Client: The target is a bacterial protein with a resolvase/invertase-type recombinase catalytic domain: MTRFFSYSRVSTEEQTTDNQLLEIEAAGFTVEAHRAIVECISGKTSAMSRPMFTMLLNKLETGDTLIVTKLDRLGRDTVDVLATVATLEASGVRVYCLALGGMDLTSPAGKMTMTVLAAVAQFERDLLIERTHAGLERAKAAGVKLGRKVAYTQEQADAVKKDIQENKLSIREAARVHGVTASAVQRMLASK

The starting design is a 91-residue minibinder: SEEAARRRERAYQELKAAMAETQKLRLAGDPGDKEAAQKQVDALKAYIISLIDGAKSDPNAGSPEMQKLISFYEELLEYINELEAEWKAQQ

Computed backbone of the complex, before any changes:
């Protein structure tokens, strides 16, 4: 006999969880009231840091089914959702998401979707790593998104020039030391 | 169809290979290989398109459930295009 659980999350509104519960029932799932877990908490909180979600995980057993209305009930971001679904699958729990047409995320079809999400997460991570590798502790070097305006002060440019010209730092070393890209260092050297 | 399923499987294998190559280059300290990154983005889009095509050719394509799935994949494809544009703007 399959036990159905549901997890509903809102940031501030009690009525929003009622709509989620109605949606689950309308989709044909009968969830007993003590298995319908409701939580008021920010969606920015990781799934494993949500007290009621963690309590739900302790209640779930092999063969159980968890129903959510949207993916963001399972995590704060793509990486968190992937980790949460993997944890549930490892525990023998099926996970249904109504926003994906009632897809079982642990099924072969659901794994196709999880593969797509894993690839997106990898690209997002690689994009972030590329920015950090350029010595960019500061988001200001990313001013390229703002039409390529100068993202450094004259004082920074003077300090970078001094380090390269007087202290013999390489372009990479100066970029690392000053928290800017190597491209920005080259532009600073060409200025004035 | 069987041909659509074969195209989907090929796209899946190409995506897995591209992901593995990009990860290998990152671990080797060469994360700036633009050709490998572009191949991964292209393989990802191709795989998503193959999933959309499979869903649209399914006998149940008209169902509300299948339409939600198709819409999700289409929105994800649009998101990937936005990420690609952001990545190229940083190049």
């Amino acid at each position: 006999m399959t036990r159905f659980f549901s997890y509903s999350r809102v940031s501030t509104e009690e009525q929003t969880t009622d709509n989620q519960l109605l949606e689950i029932e309308a989709a044909g799932f009968t969830v007993e009231a003590h298995r319908a877990i409701v939580e008021c908490i920010s969606g920015k909180t990781s799934a494993m840091s949500r007290p009621m979600f963690t309590m739900l995980l302790n209640k779930l057993e092999t063969g159980d089914t968890l129903i959510v209305t949207k993916l963001d009930r399972l995590g704060r971001d793509t990486v968190d959702v992937l980790a949460t679904v993997a944890t549930l699958e490892a525990s023998g729990v099926r996970v249904y998401c109504l926003a994906l047409g009632g897809m079982d995320l642990t099924s072969p079809a659901g794994k196709m979707t999880m593969t797509v999400l894993a690839a997106v997460a990898q690209f997002e991570r690689d994009l972030l790593i590329e920015r950090t590798h350029a010595g960019l502790e500061r988001a200001k070097a990313a001013g390229v998104k703002l039409g390529r305006k100068v993202a450094y002060t004259q004082e920074q440019a003077d300090a970078v020039k001094k380090d390269i010209q007087e202290n013999k730092l390489s372009i990479r070393e100066a970029a690392r030391v000053h928290g800017v890209t190597a491209s920005a260092v080259q532009r600073m050297l060409a200025s004035k | 169809s069987e041909e659509a399923a074969r195209r989907r499987e090929r796209a899946y294998q190409e995506l897995k290979a591209a992901m593995a190559e990009t990860q290998k280059l990152r671990l080797a300290g060469d994360p700036g290989d633009k050709e490998a990154a572009q191949k991964q983005v292209d393989a990802l889009k191709a795989y998503i398109i193959s999933l959309i095509d499979g869903a649209k050719s399914d006998p149940n394509a008209g169902s509300p459930e299948m339409q939600k799935l198709i819409s999700f994949y289409e929105e994800l494809l649009e998101y990937i295009n936005e990420l690609e544009a952001e990545w190229k703007a940083q190049q």

Where do they meet?

Consultant: Mainly along the target helix running from M112 to A134. Its first stretch is largely nonpolar, including V116, A119, V120 and F123, while the later part carries charges such as D126, E130 and R131. The binder's three helices lie against it, and the third also reaches the target's loop around G101. Every structure and outcome here comes from a prediction model, with no binding measured.

Client: The first trial is A85G, in the binder's third helix, where the alanine has no lasting target contact. Could it boost binding?

Consultant: Yes, it likely does, and this becomes the current lead. G85 makes no lasting contact either, though binder Q40 gains a hydrogen bond to target Q122. Glycine usually destabilizes helices, and the local contacts don't explain the gain.

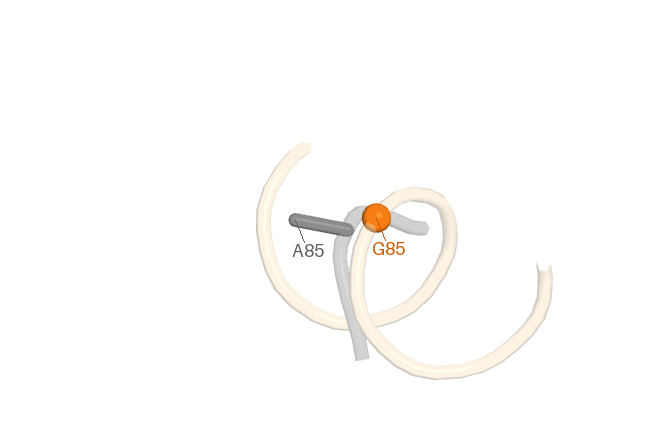
A85G, with no target residue near enough to draw; close-ups show old side chains in gray, new ones in orange and target residues in blue. Only one of the repeated predictions is pictured each time, with dashes for its possible hydrogen bonds; only those that persist from model to model count as bonds in the text.

Client: Binder R26, in the first helix, forms a salt bridge with target D126. Does R26F reduce affinity?

Consultant: Yes, predicted affinity falls sharply, and no reliable pose emerges. Phenylalanine cannot pair with aspartate, so the swap probably removes an important anchor.

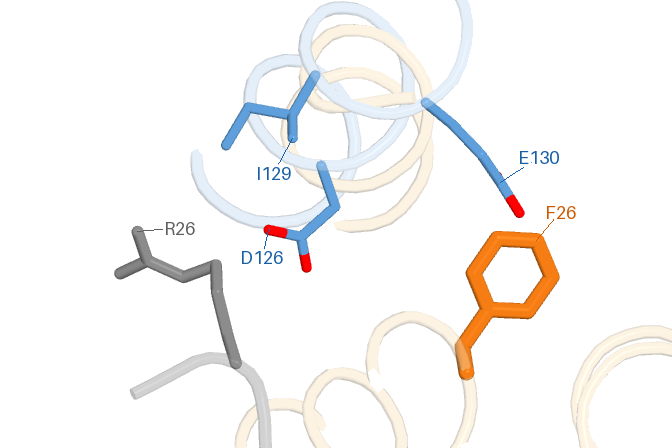
R26F overlaid on the earlier pose, with target D126, I129 and E130.

Client: I48, in the binder's second helix, rests against target V116. How would I48K change the interaction?

Consultant: It would be expected to weaken it greatly. The model cannot place the binder with confidence, presumably because burying a charge against valine is costly.

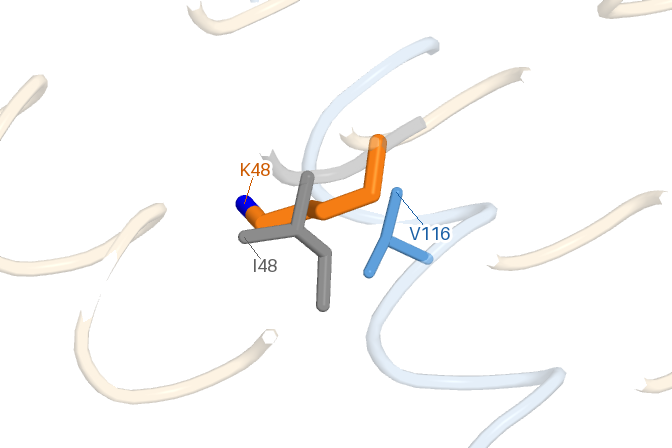
I48K beside target V116.

Client: In the binder's first helix, R8 grazes target M112 and Y12 lies against T115. Do R8D and Y12I together give better affinity than the current lead has?

Consultant: No, far poorer predicted affinity, with no trustworthy pose. Losing the ring's packing or reversing the charge could be responsible, but this trial cannot separate them.

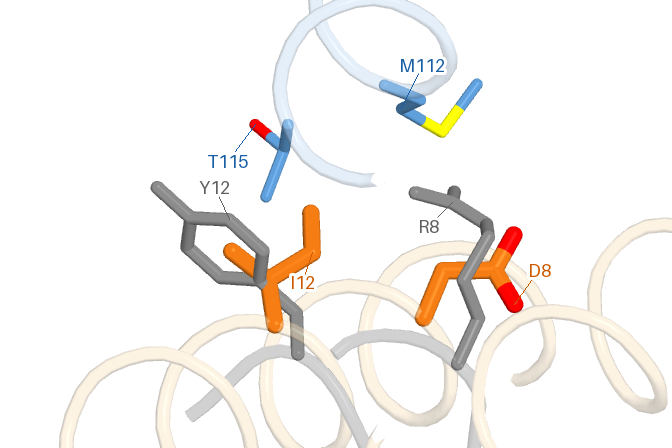
R8D and Y12I overlaid on the earlier pose, with target M112 and T115.

Client: Binder L51, in the second helix, touches target M112. Could L51K boost binding?

Consultant: No, binding likely stays level, so the lead stands. The pose changes, however, with K51 meeting target V120 and forming a salt bridge to E124. That different arrangement doesn't show that lysine suits the original spot.

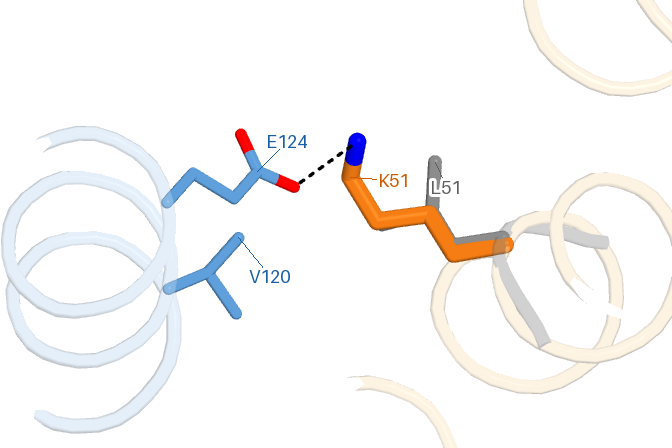
L51K with the old binder overlaid on the new pose, near target V120 and E124.

Client: T22, in the binder's first helix, only brushes target Q122 and D126. Does T22R reduce affinity?

Consultant: No, it raises predicted affinity and joins A85G in the current lead. R22 lies against D126 and forms a salt bridge with it, while binder Q40 loses its hydrogen bond to Q122. Arginine's reach and charge plausibly suit this acidic spot.

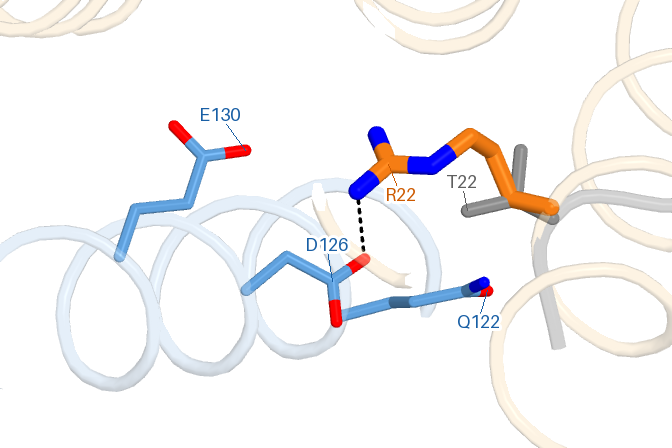
T22R with target Q122, D126 and E130.

Client: Binder R22 now pairs with target D126, and K68, in the third helix, touches target G101. How would R22Y with K68I change the interaction?

Consultant: They would likely weaken it. Y22 hydrogen-bonds to D126 and I68 spreads across target A99, L100 and G101. Other contacts come and go, with binder L15 losing target A119 and Y47 losing T115. Added packing may not repay the loss of two positive charges, but neither swap can be blamed alone.

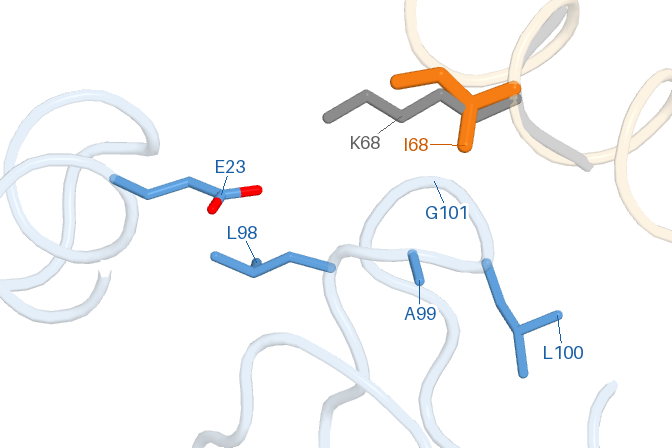
K68I, one of the paired swaps, with target E23 and L98 through G101.

Client: E65, in the binder's third helix, also touches target G101. Does E65R improve on the current lead's affinity?

Consultant: No, the prediction is poorer affinity. R65 keeps that contact and adds a hydrogen bond to the backbone of target A27, so the contacts don't account for the decline.

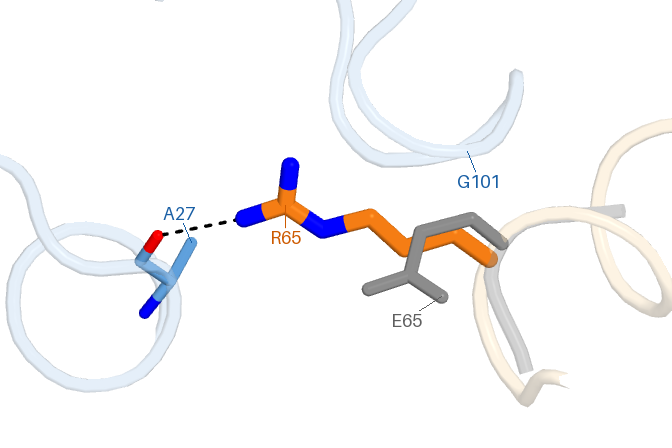
E65R with target A27 and G101.

Client: Binder R22 bridges to target D126, and L83, in the third helix, sits against target F123 and L127. Could R22N with L83I boost binding?

Consultant: No, they likely reduce it. N22 hardly reaches D126, and I83 keeps F123 but loses L127, although binder Q40 gains a hydrogen bond to target A119's backbone. The lost charge, the altered branching or both could matter.

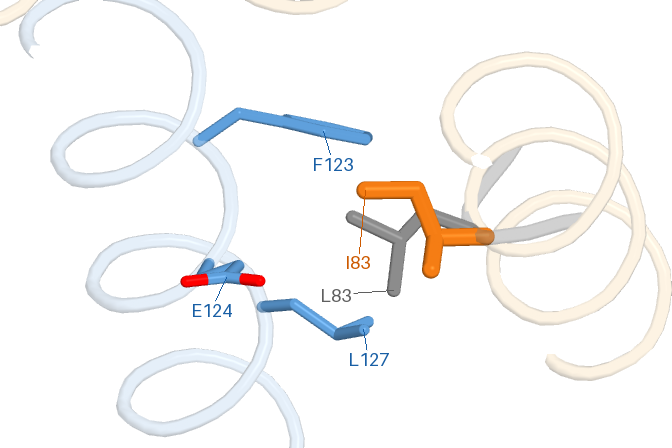
L83I, one of the paired swaps, with target F123, E124 and L127.

Client: Binder R26 still bridges to target D126, now alongside R22. Does R26F reduce affinity in this setting?

Consultant: Yes, modelled affinity drops, though less steeply than before. F26 settles against target R125 and the bridge is gone. R22 may cushion the loss by offering D126 another partner.

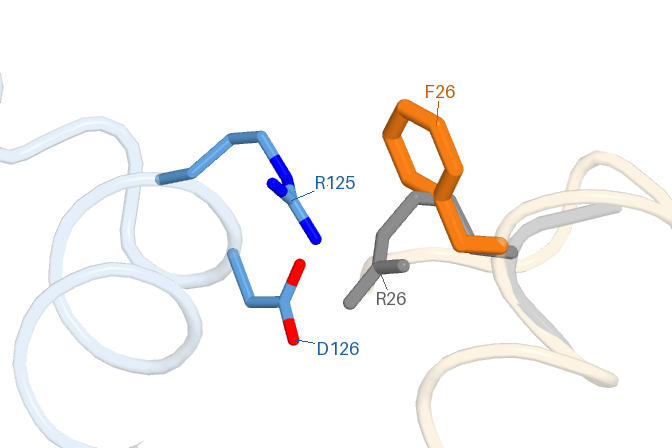
R26F with the old binder overlaid on the new pose, near target R125 and D126.

Client: Binder L27, in the first helix, has no persistent target contact, and Q90, ending the third, touches target R131. How would L27K with Q90L change the interaction?

Consultant: They are predicted to strengthen it, and both enter the current lead. K27 makes no persistent contact, while L90 lies against target E130 and R131. Binder E86 gains contact with target L127, and W87 trades its hydrogen bond to E130 for packing. Leucine may suit the nonpolar stems of those charged side chains, but neither swap is tested alone.

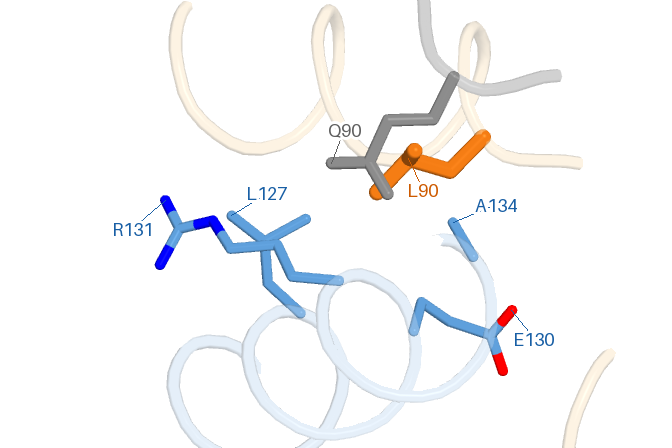
Q90L, one of the paired swaps, with target L127, E130, R131 and A134.

Client: Binder R26 pairs with target D126 but sits near the like-charged R125. Does R26K give better affinity than the current lead has?

Consultant: No, about equal predicted affinity, so arginine stays. K26 keeps the bridge without the close approach to R125. Given both phenylalanine results, positive charge seems to be what counts here.

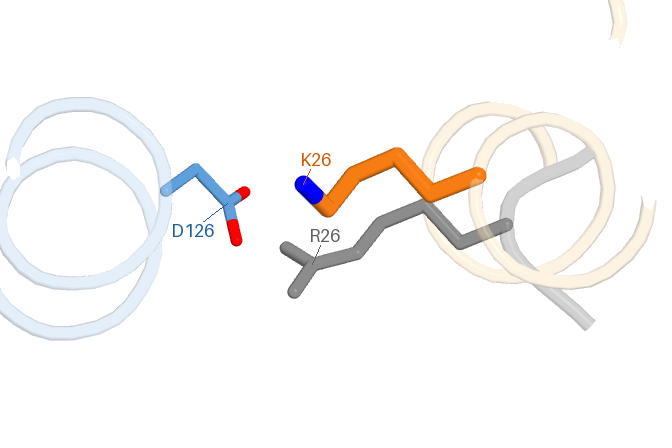
R26K with the old binder overlaid on the new pose, beside target D126.

Client: K34, in the binder's second helix, forms a salt bridge with target E130. Could K34P boost binding?

Consultant: No, binding likely holds steady, and the lead is unchanged. P34 loses the bridge, while binder Y73 and L76 gain packing on target T113 and L117. The bridge may be dispensable, or those gains may offset it.

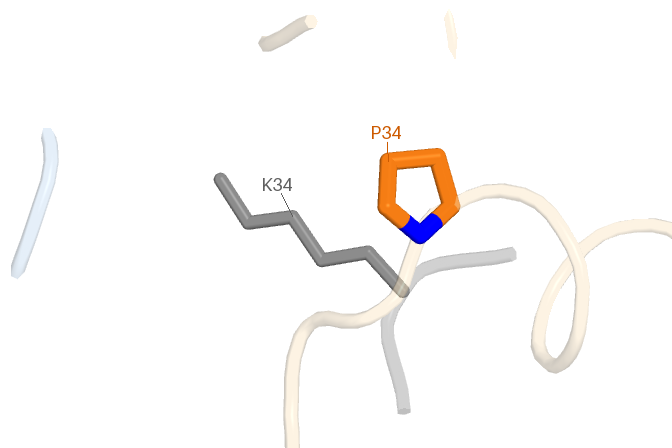
K34P with the old binder overlaid on the new pose and no target residue near enough to draw.

Client: Does R22T, restoring threonine where the binder's arginine bridges to target D126, reduce affinity?

Consultant: No, predicted affinity stays about as it is, and R22 remains. T22 only skims Q122 and D126, while binder Q40 picks up contacts with target A119 and Q122. Arginine's earlier advantage apparently depends on the surrounding sequence.

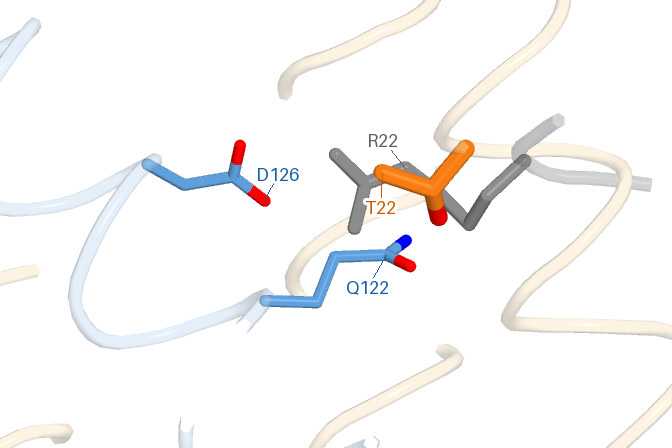
R22T with target Q122 and D126.

Client: In the current lead, binder K68 touches target G101 and forms a salt bridge with E23. How would K68G change the interaction?

Consultant: It would probably weaken it. G68 loses both contacts and just grazes target A99. Glycine may also loosen the helix, though a need for lysine's charge would fit the earlier pair containing K68I too.

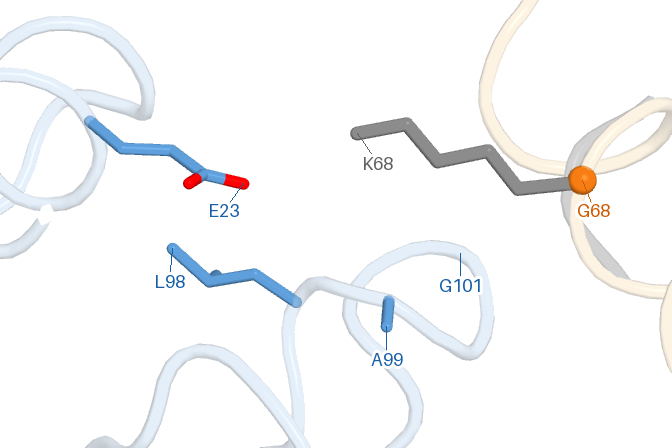
K68G with target E23, L98, A99 and G101.

Client: L76, in the binder's third helix, lightly touches target V116, L117 and V120. Does L76N give better affinity than the current lead has?

Consultant: No, computed affinity is about equal, so leucine stays. N76 rests on V116, and nearby packing shifts: binder F72 gains target L117, while I80 loses V120. Leucine's contact is light, which may explain why a polar replacement is tolerated.

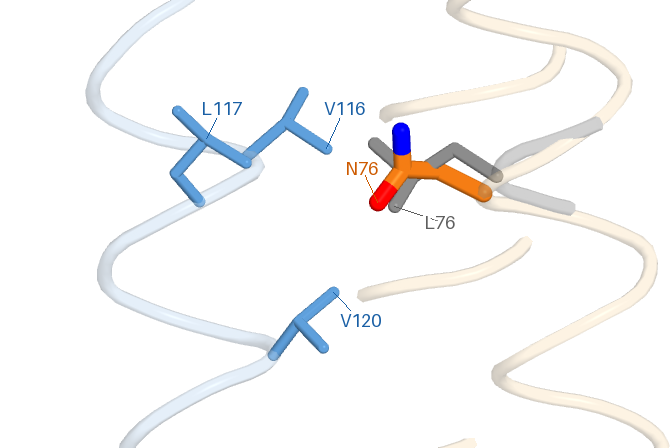
L76N with target V116, L117 and V120.

Client: Which design comes out best overall?

Consultant: The one carrying T22R, L27K, A85G and Q90L, with a confidently modelled interface and far better predicted binding than the start: SEEAARRRERAYQELKAAMAERQKLRKAGDPGDKEAAQKQVDALKAYIISLIDGAKSDPNAGSPEMQKLISFYEELLEYINELEGEWKALQ

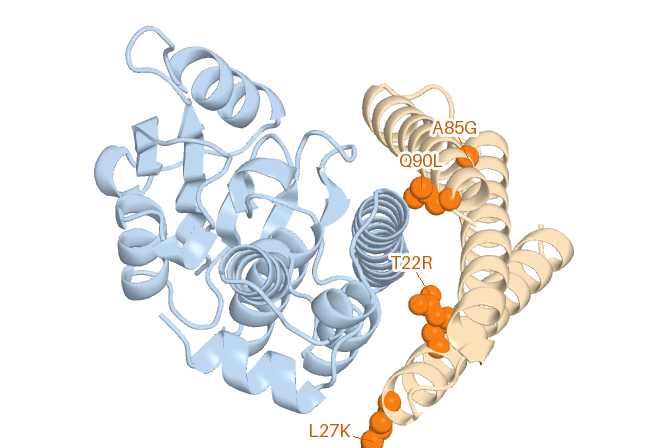
The final complex, with the target pale blue, the binder pale orange and side chains that differ from the start as orange spheres.

Client: What does this target want from a binder?

Consultant: The predictions favor nonpolar cover for its central helix. Binder L15, M19, L44, Y47, I48 and I80 cover target V116, A119 and V120, while V41, L83 and W87 meet F123, and F72 reaches L100. Most of these are never swapped, so their roles are inferred from the structure.

Around that core, the predictions favor arginine or lysine at binder position 26 for target D126, and lysine at 68 near target E23. Arginine at 22 helps in one setting, and leucine at 90 is favored together with lysine at 27. Positions 34 and 76 appear more forgiving.

They argue against lysine at 48, phenylalanine at 26, glycine at 68, arginine at 65, and the pairs R8D with Y12I, R22Y with K68I, and R22N with L83I. An extra contact alone does not guarantee better predicted binding.